A binder for a helical protein surface has to solve two chemical problems at once. It must cover exposed nonpolar side chains, and it must accommodate the charged groups among them, which are costly to strip of water without a partner. The target here, a tetratricopeptide repeat protein, presented such a mixed surface, and the binder was a nanobody (VHH).

Target sequence: MNHSANINHDAVLRARVALLGSAKPSVRERVAAYRVLAQVSPLAYLPLLSAALWKYSRYEFAHRPDIALALRAESVAAARRVYAMEPGRADLLVTALIHYREQLVLMDRREEARGVEEEITRMGSGGR

Starting nanobody: QLQLQESGPGLVKPSETLSLTCTVSGGSVSDDDYWWGWIRQPPGKGLEWIGHIYNGSITLYNPSLENRVTISVDTSKNQFSLKLSSVTAADTAVYYCARRSLEDIYDLNKYYRGQGTLVTVSS

Modelled complex:
Amino acid sequence: MNHSANINHDAVLRARVALLGSAKPSVRERVAAYRVLAQVSPLAYLPLLSAALWKYSRYEFAHRPDIALALRAESVAAARRVYAMEPGRADLLVTALIHYREQLVLMDRREEARGVEEEITRMGSGGR
Amino acid sequence: QLQLQESGPGLVKPSETLSLTCTVSGGSVSDDDYWWGWIRQPPGKGLEWIGHIYNGSITLYNPSLENRVTISVDTSKNQFSLKLSSVTAADTAVYYCARRSLEDIYDLNKYYRGQGTLVTVSS
């Protein structure tokens, strides 16, 4: 039964309460809340989600490279959605791509890292 | 506490290169939580983003200026710099060095800025 397939209002309310009810929510709590809130307010929360996913990857999953890479891939995806909606500035996406490439290099996946570096270079030379 | 201090000539002749340095204290220009960059405000106009640098090497520039602008970092002095070539009177403005967190990509008023320095382009 999928009465709320487009929006889960209980999840949105819980996400808002989690952010307000803690003086300093952990990065894990922020990622969980921002994933939900980005569904209803993408321009407000996708930048926060992208940054939080990288921090979550970096601080909690340094010894779990497959999880760390997946979190940075999600960070890139969030940043791409922002760029598609706000194409005037590419800095969030470039930052997320840098972090994703760094994780690929750490995993010795150098051909994939080169492909990401080529995208970063295109963005810096005037791409939108 | 973080402080950003602009330095450089206040008067530049047309066609020459505007060169400014930002000295960072109370923080590190190598901090990968932040972009470091330059904003300007021409007389009677709003703030205009010039560009910024991340992790000492990755630069993004305002497309309207990108052919004339270079931003670089000197980590040994904890400084970053702006060079803007081929200046005209349209480049007269108050120039600010600035720090931006990763999340605040669309609001120039949320940048942490220095006091600003007026650069006049005049013969």

Each trial made one or more replacements in the current lead, the best design up to that point. All structures and effects on binding were computational judgments, not measurements. Residues are numbered sequentially along each chain, not by an antibody scheme.

## Trial 1: Y54V

The first replacement put a small, branched valine in place of binder Y54 in CDR2. The starting design had no reliable placement on the target, so the tyrosine's contacts were unknown. The variant's predicted affinity sank below that of the start, which remained the current lead. It could not be placed reliably either, leaving no contacts to explain the loss.

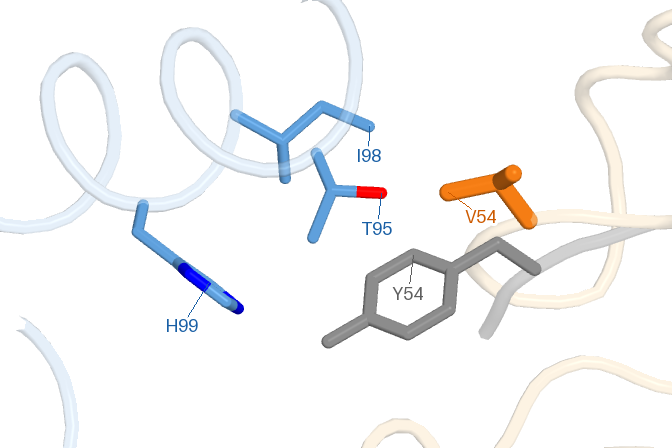
Y54V near target T95, I98 and H99, with the old side chain in gray, the new one in orange and target residues in blue. Each close-up shows one of several predicted models, with close polar atoms joined by dashes; only those that persist from model to model count as bonds in the text.

## Trial 2: Y106A

Binder Y106 in CDR3, also without assignable contacts, was trimmed to alanine. Incorporating Y106A was predicted to boost affinity greatly, and the variant became the current lead. The complex now had a defined arrangement, in which A106 only grazed target R89. Since alanine contributed so little contact, the gain probably came from removing a tyrosine that interfered with docking or with the loop's shape.

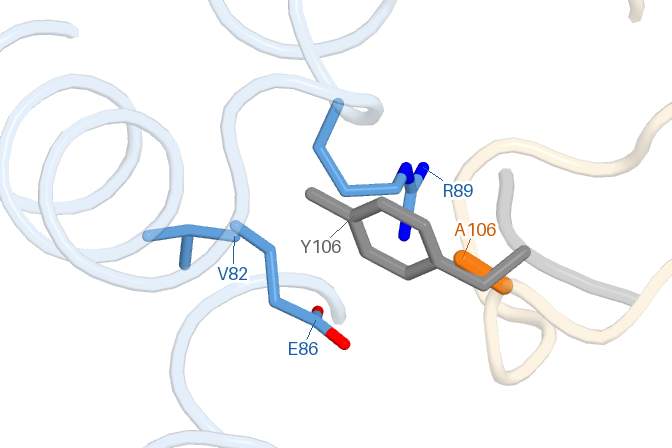
Y106A with target V82, E86 and R89.

## Trial 3: L60H/L102Q

Two binder leucines were made polar. L60 in CDR2 had rested against target A90, D91 and V94, while L102 in CDR3 had covered target L92 and T95 and made a backbone hydrogen bond to R89. In the model, L60H/L102Q severely hindered binding. No dependable complex remained. Lost nonpolar packing was a likely cause, although the two positions were not tested separately.

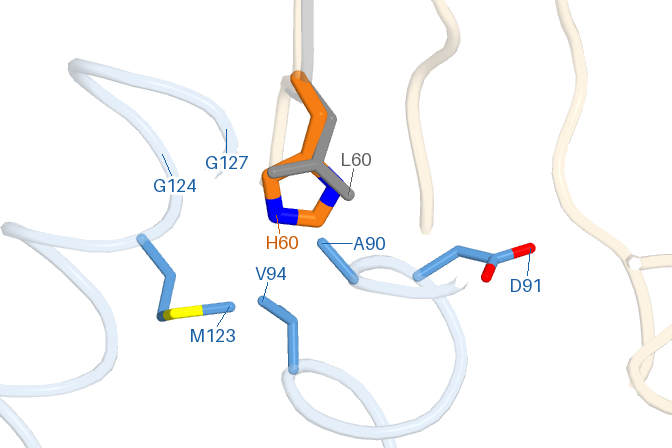
L60H overlaid on the earlier design's pose, near target A90, D91 and V94.

## Trial 4: R100Y

Tyrosine replaced binder R100 in CDR3, which had formed a salt bridge with target D91 while lying against the similarly charged R89. Computed affinity after R100Y stood far below that of the current lead. The binder shifted, and Y100 found no consistent partner. The pairing with D91 apparently outweighed any repulsion from R89.

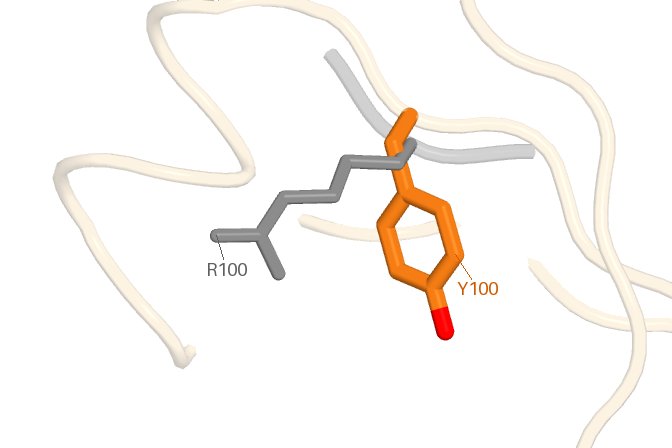
R100Y, with the earlier binder overlaid on the new pose and no target residue near enough to draw.

## Trial 5: W35F/R100S

Binder W35 in CDR1 had lain against target D91 and V94 and hydrogen-bonded to T95. It became phenylalanine, while binder R100, the partner of D91, became serine. The predicted consequence for complex formation was a large loss, and the binder's placement became uncertain. Phenylalanine lacks tryptophan's hydrogen bond donor, and serine lacks arginine's charge and reach, so either could have been responsible.

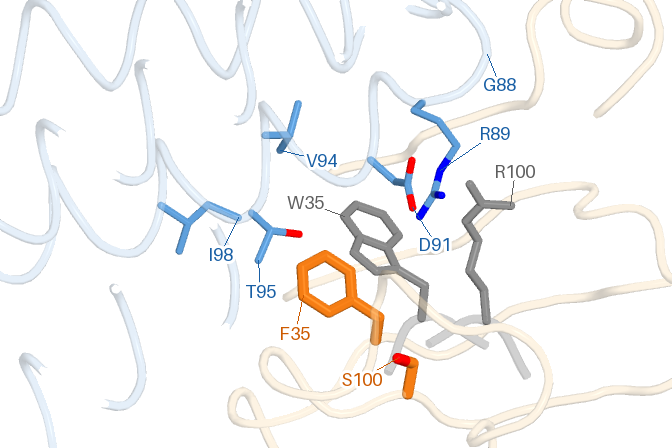
W35F/R100S with target R89, D91, V94 and T95.

## Trial 6: N55Y

Binder N55 in CDR2, which had no persistent contact with the target, became tyrosine. The variant's expected affinity stayed about level with that of the current lead, and N55 was kept. Y55 did not engage the target either. Elsewhere, binder E103 gained contact with target A51, while binder I58 and L60 lost target I98 and V94, respectively. Position 55 probably tolerated the change because it lay outside the contact surface.

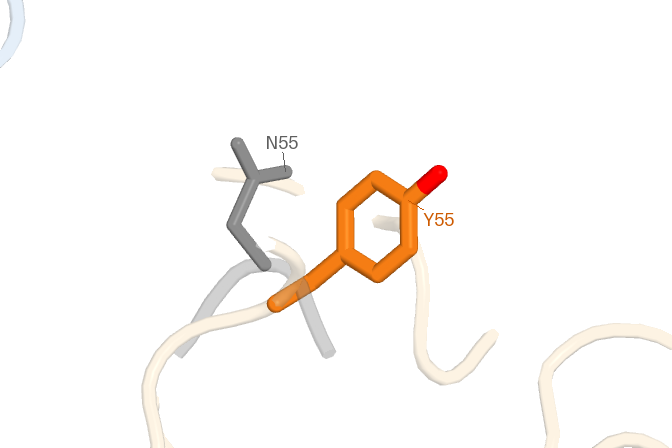
N55Y, with no target residue close enough to show.

## Trial 7: W35H/Y54L

This trial changed both binder aromatics beside target T95. W35 had hydrogen-bonded to it and touched target D91 and V94, while Y54 had leaned on target T95 and I98 and hydrogen-bonded to H99. Incorporating W35H/Y54L was predicted to reduce affinity sharply. No credible docking remained. The smaller side chains presumably could not supply the same combination of broad surface and hydrogen bonding, though their shares of the loss were unresolved.

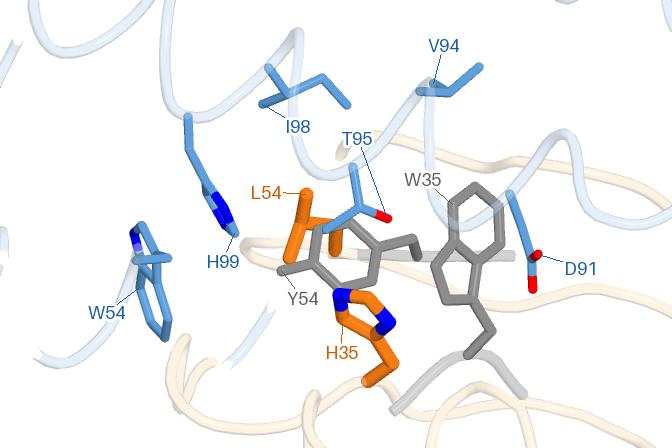
W35H/Y54L with target D91, V94, T95, I98 and H99.

## Trial 8: D33Y/H52Y/L60Y

Three binder residues became tyrosine. D33 in CDR1 had formed a salt bridge with target K55, H52 in CDR2 had brushed target D91, and L60 had covered target A90, D91 and V94. For this binder, the combination hindered modelled binding.

The nanobody shifted, leaving Y33 and Y52 without steady partners, while Y60 touched A90 and D91 and hydrogen-bonded to the latter. Binder I58 traded target I98 for I120, and binder E103 and I105 reached target W54 and T95, respectively. These new contacts may have been too little to repay the lost salt bridge and altered fit.

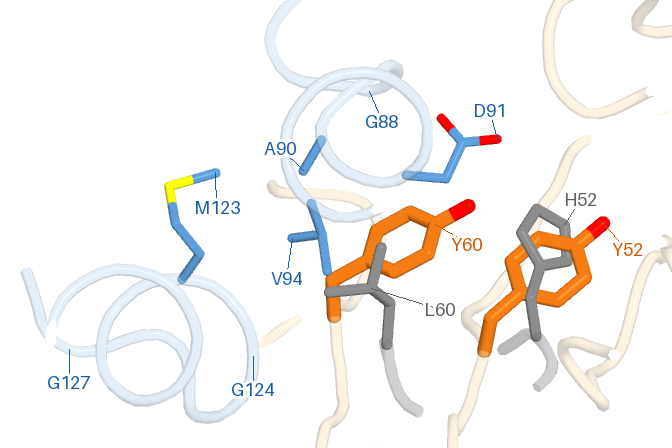
H52Y/L60Y with target G88, A90, D91 and V94.

## Trial 9: A106W

Binder A106, in glancing contact with target R89, was enlarged to tryptophan. Predicted affinity after A106W stood below that of the current lead. W106 pressed against R89 and binder H52 settled against target D91, so the contacts did not explain the decline. Alanine appeared to suit this position better than either aromatic, but size alone was an incomplete explanation, since tryptophan allowed a defined complex where tyrosine had not.

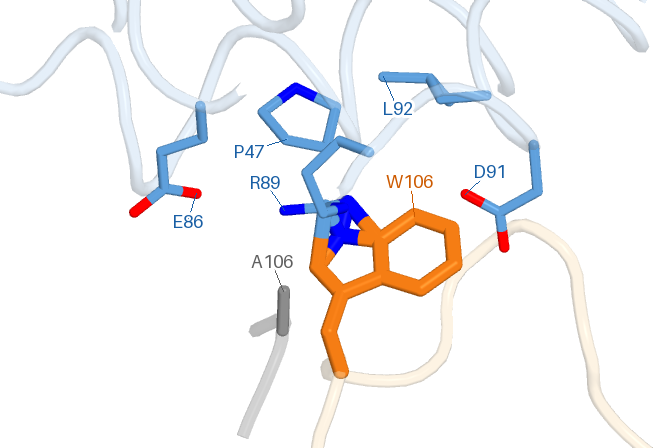
A106W with target P47, E86, R89, D91 and L92.

## Trial 10: R100N

Binder R100, which lay against target R89 and paired with D91, was changed to asparagine. The computed result was a large loss in binding, with no trustworthy placement of the nanobody. Together with R100Y, this single replacement suggested that polarity was insufficient here and that D91 called for arginine's charge, its length or both.

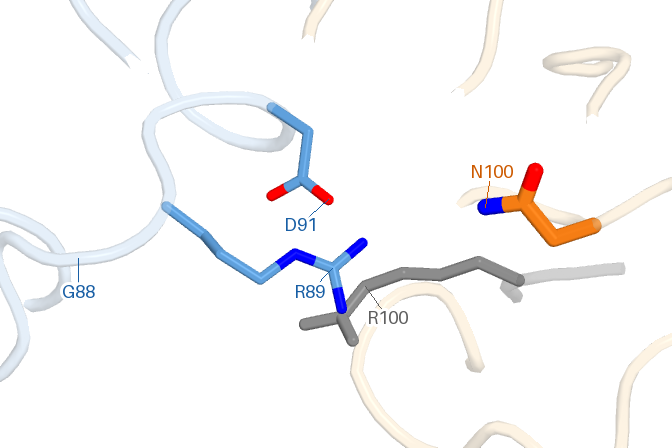
R100N with target G88, R89 and D91.

## Trial 11: E103I/D104Q

Two acidic residues in the binder's CDR3 were made neutral. E103 had rested on target L48, and D104 had made a backbone hydrogen bond to target R89. The variant's predicted affinity rose above that of the current lead, and both replacements were carried forward alongside Y106A.

Both contacts survived, consistent with neither needing a carboxylate. Binder H52 and I58 gained packing against target D91 and I120, respectively, while binder L60 lost target V94. A less charged loop may have been cheaper to desolvate, but neither replacement could be credited alone.

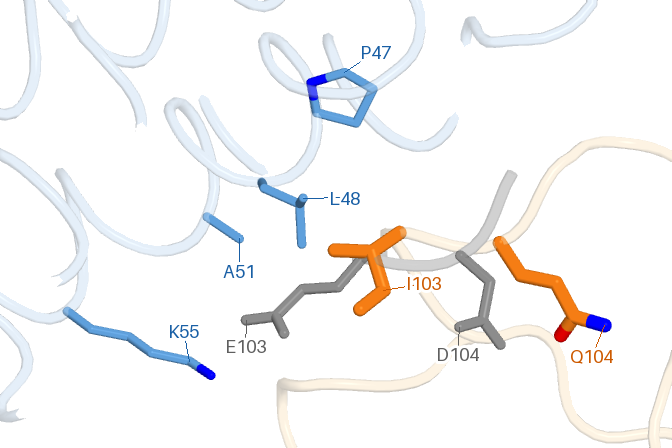
E103I/D104Q with target P47, L48, A51 and K55.

## Trial 12: D32E/W35L/R100S

Binder D32 in CDR1 had touched target W54 and formed a salt bridge with R58. It was lengthened to glutamate, alongside replacements of binder W35, which met target D91, V94 and T95, and binder R100, which paired with D91. Incorporating all three was expected to reduce affinity greatly. The complex lost its defined arrangement. Earlier variants involving positions 35 and 100 made those the likelier causes, leaving the effect of D32E unknown.

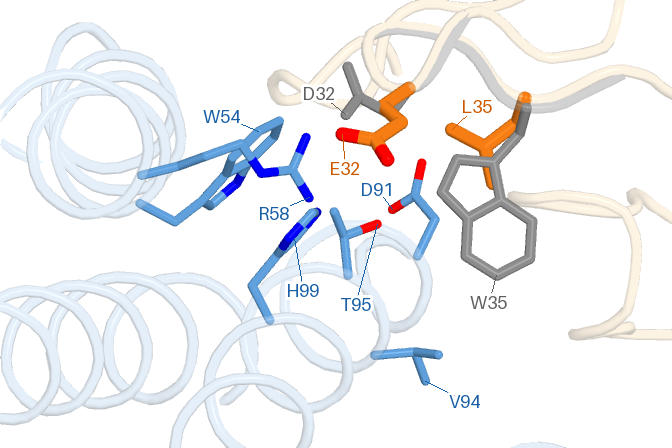
D32E/W35L overlaid on the earlier design's pose, near target W54, R58, D91, V94 and T95.

## Trial 13: D33K

This replacement reversed the charge of binder D33, the salt bridge partner of target K55. D33K strongly hindered predicted binding, and the nanobody could no longer be positioned with confidence. The likely reason was that a lysine facing another lysine turned attraction into repulsion.

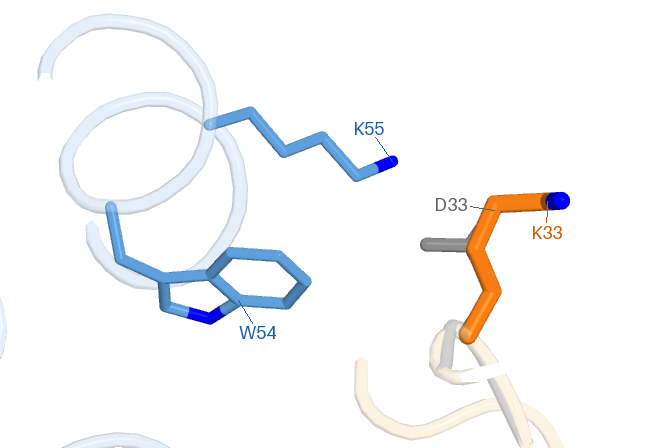
D33K overlaid on the earlier design's pose, beside target W54 and K55.

## Trial 14: S57R/I58W/I103E

In the binder's CDR2, S57 had lacked a stable partner and I58 had touched target I98 and I120. Both were enlarged, while binder I103, on target L48, returned to glutamate. Computed affinity after these replacements stood above that of the current lead, and the variant took its place.

R57 formed a salt bridge with target E117, despite the positive target R101 nearby. W58 spread across target I98, E117 and I120, and E103 kept its contact with L48 while adding a salt bridge to target K55. Both charge pairing and wider packing plausibly contributed.

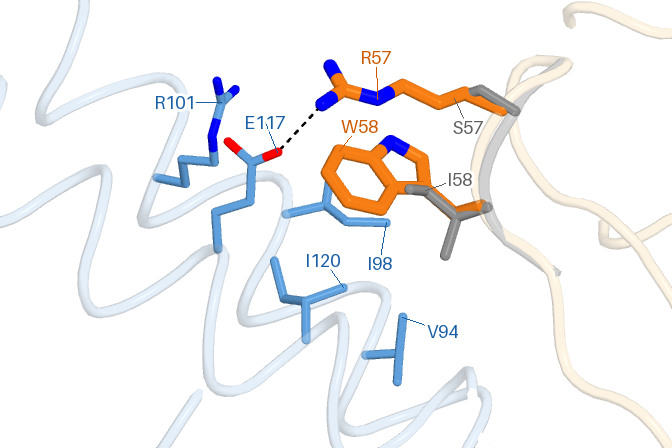
S57R/I58W with target V94, I98, R101, E117 and I120.

## Trial 15: R57Y

Binder R57, paired with target E117 and close to R101, was changed to tyrosine. The predicted consequence for binding was a loss. Y57 made no lasting contact, and binder W58 lost its hold on E117, although binder R100 gained packing against target R89. This single replacement supported the inference that the attraction between R57 and E117 was worth the nearby like charge.

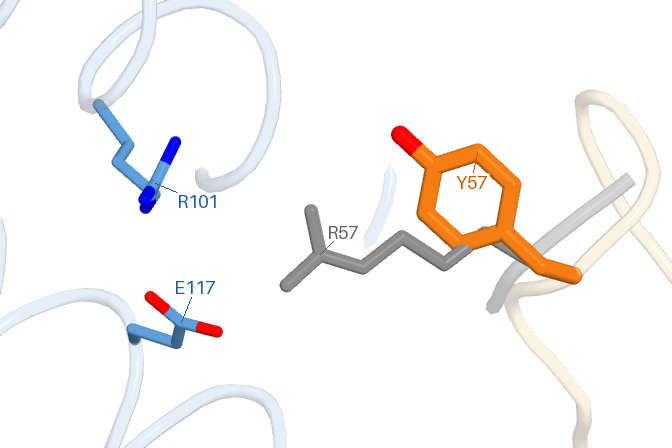
R57Y with target R101 and E117.

## Trial 16: D32S/Q104N

Binder D32 had lain against target W54 and paired with R58, whereas binder Q104 by now only skimmed target R89. The D32S/Q104N variant's modelled affinity sank far below that of the current lead.

S32 still touched W54 but offered R58 only a hydrogen bond, and N104 had no regular partner. The salt bridge from binder D33 to target K55 also disappeared, and binder W35 and H52 drew away from target D91. New contacts from binder W35, L102 and I105 to target I98, W54 and L92, respectively, did not compensate. Losing both CDR1 salt bridges was a plausible cause, though Q104N could have contributed.

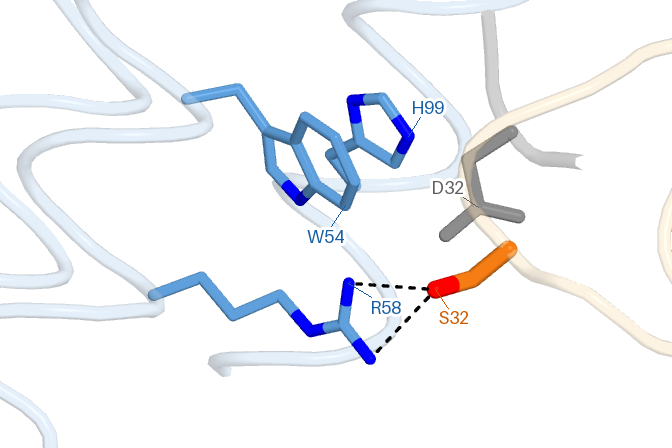
D32S with target W54, R58 and H99.

## Trial 17: D33W/E103V

Binder D33 and E103 had each formed a salt bridge with target K55, and E103 had also touched target L48. Making both nonpolar with D33W/E103V was predicted to reduce affinity. W33 lay across target A51, W54 and K55, V103 retained L48, and binder L102 reached target W54. The added packing apparently did not make up for leaving K55 without either acidic partner.

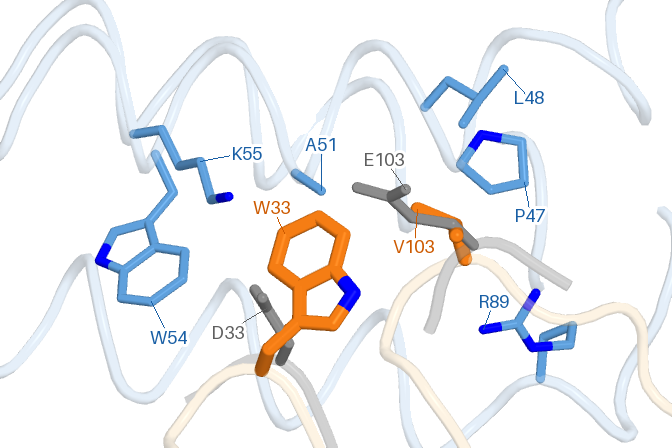
D33W/E103V with target L48, A51, W54 and K55.

## The final design and the target's preferences

The best design overall came from trial 14 and differed from the start by S57R/I58W/D104Q/Y106A. Its predicted binding was far better than that of the start, and its interface was modelled with confidence.

Final nanobody: QLQLQESGPGLVKPSETLSLTCTVSGGSVSDDDYWWGWIRQPPGKGLEWIGHIYNGRWTLYNPSLENRVTISVDTSKNQFSLKLSSVTAADTAVYYCARRSLEQIADLNKYYRGQGTLVTVSS

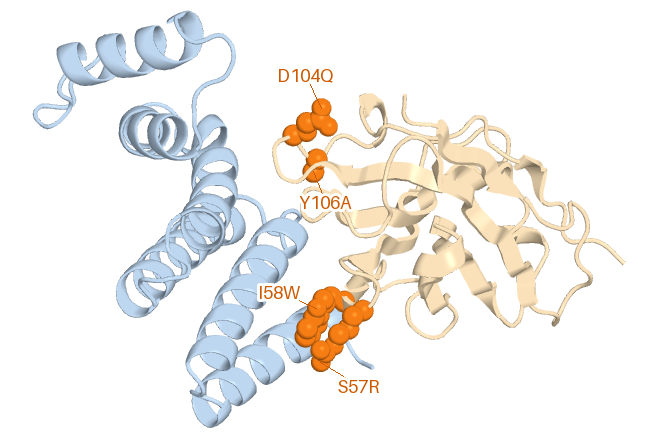
The final complex, with the target in pale blue, the binder in pale orange and side chains that differ from the start as orange spheres.

The predictions favored a center of aromatic and aliphatic side chains along the target helix running from A90 through H99. Binder W35 and Y54 combined packing with hydrogen bonds to target T95 and H99, respectively. Binder L60 and L102 supplied nonpolar cover, and W58 extended it to target I120. Most of these positions were changed in combinations, so the evidence was stronger for the group than for any member.

Around that center, the predictions favored complementary charges: acidic residues at binder 32 and 33 for target R58 and K55, and arginines at binder 57 and 100 for target E117 and D91. Alanine was preferred at binder 106. Position 103 was less settled, since both glutamate and isoleucine covered target L48 in improved designs, and glutamine at 104 was never tested alone. The changes to avoid were tyrosine or tryptophan at 106, a positive charge at 33, smaller or more polar residues in the center, and the sacrifice of salt bridges merely to add bulk.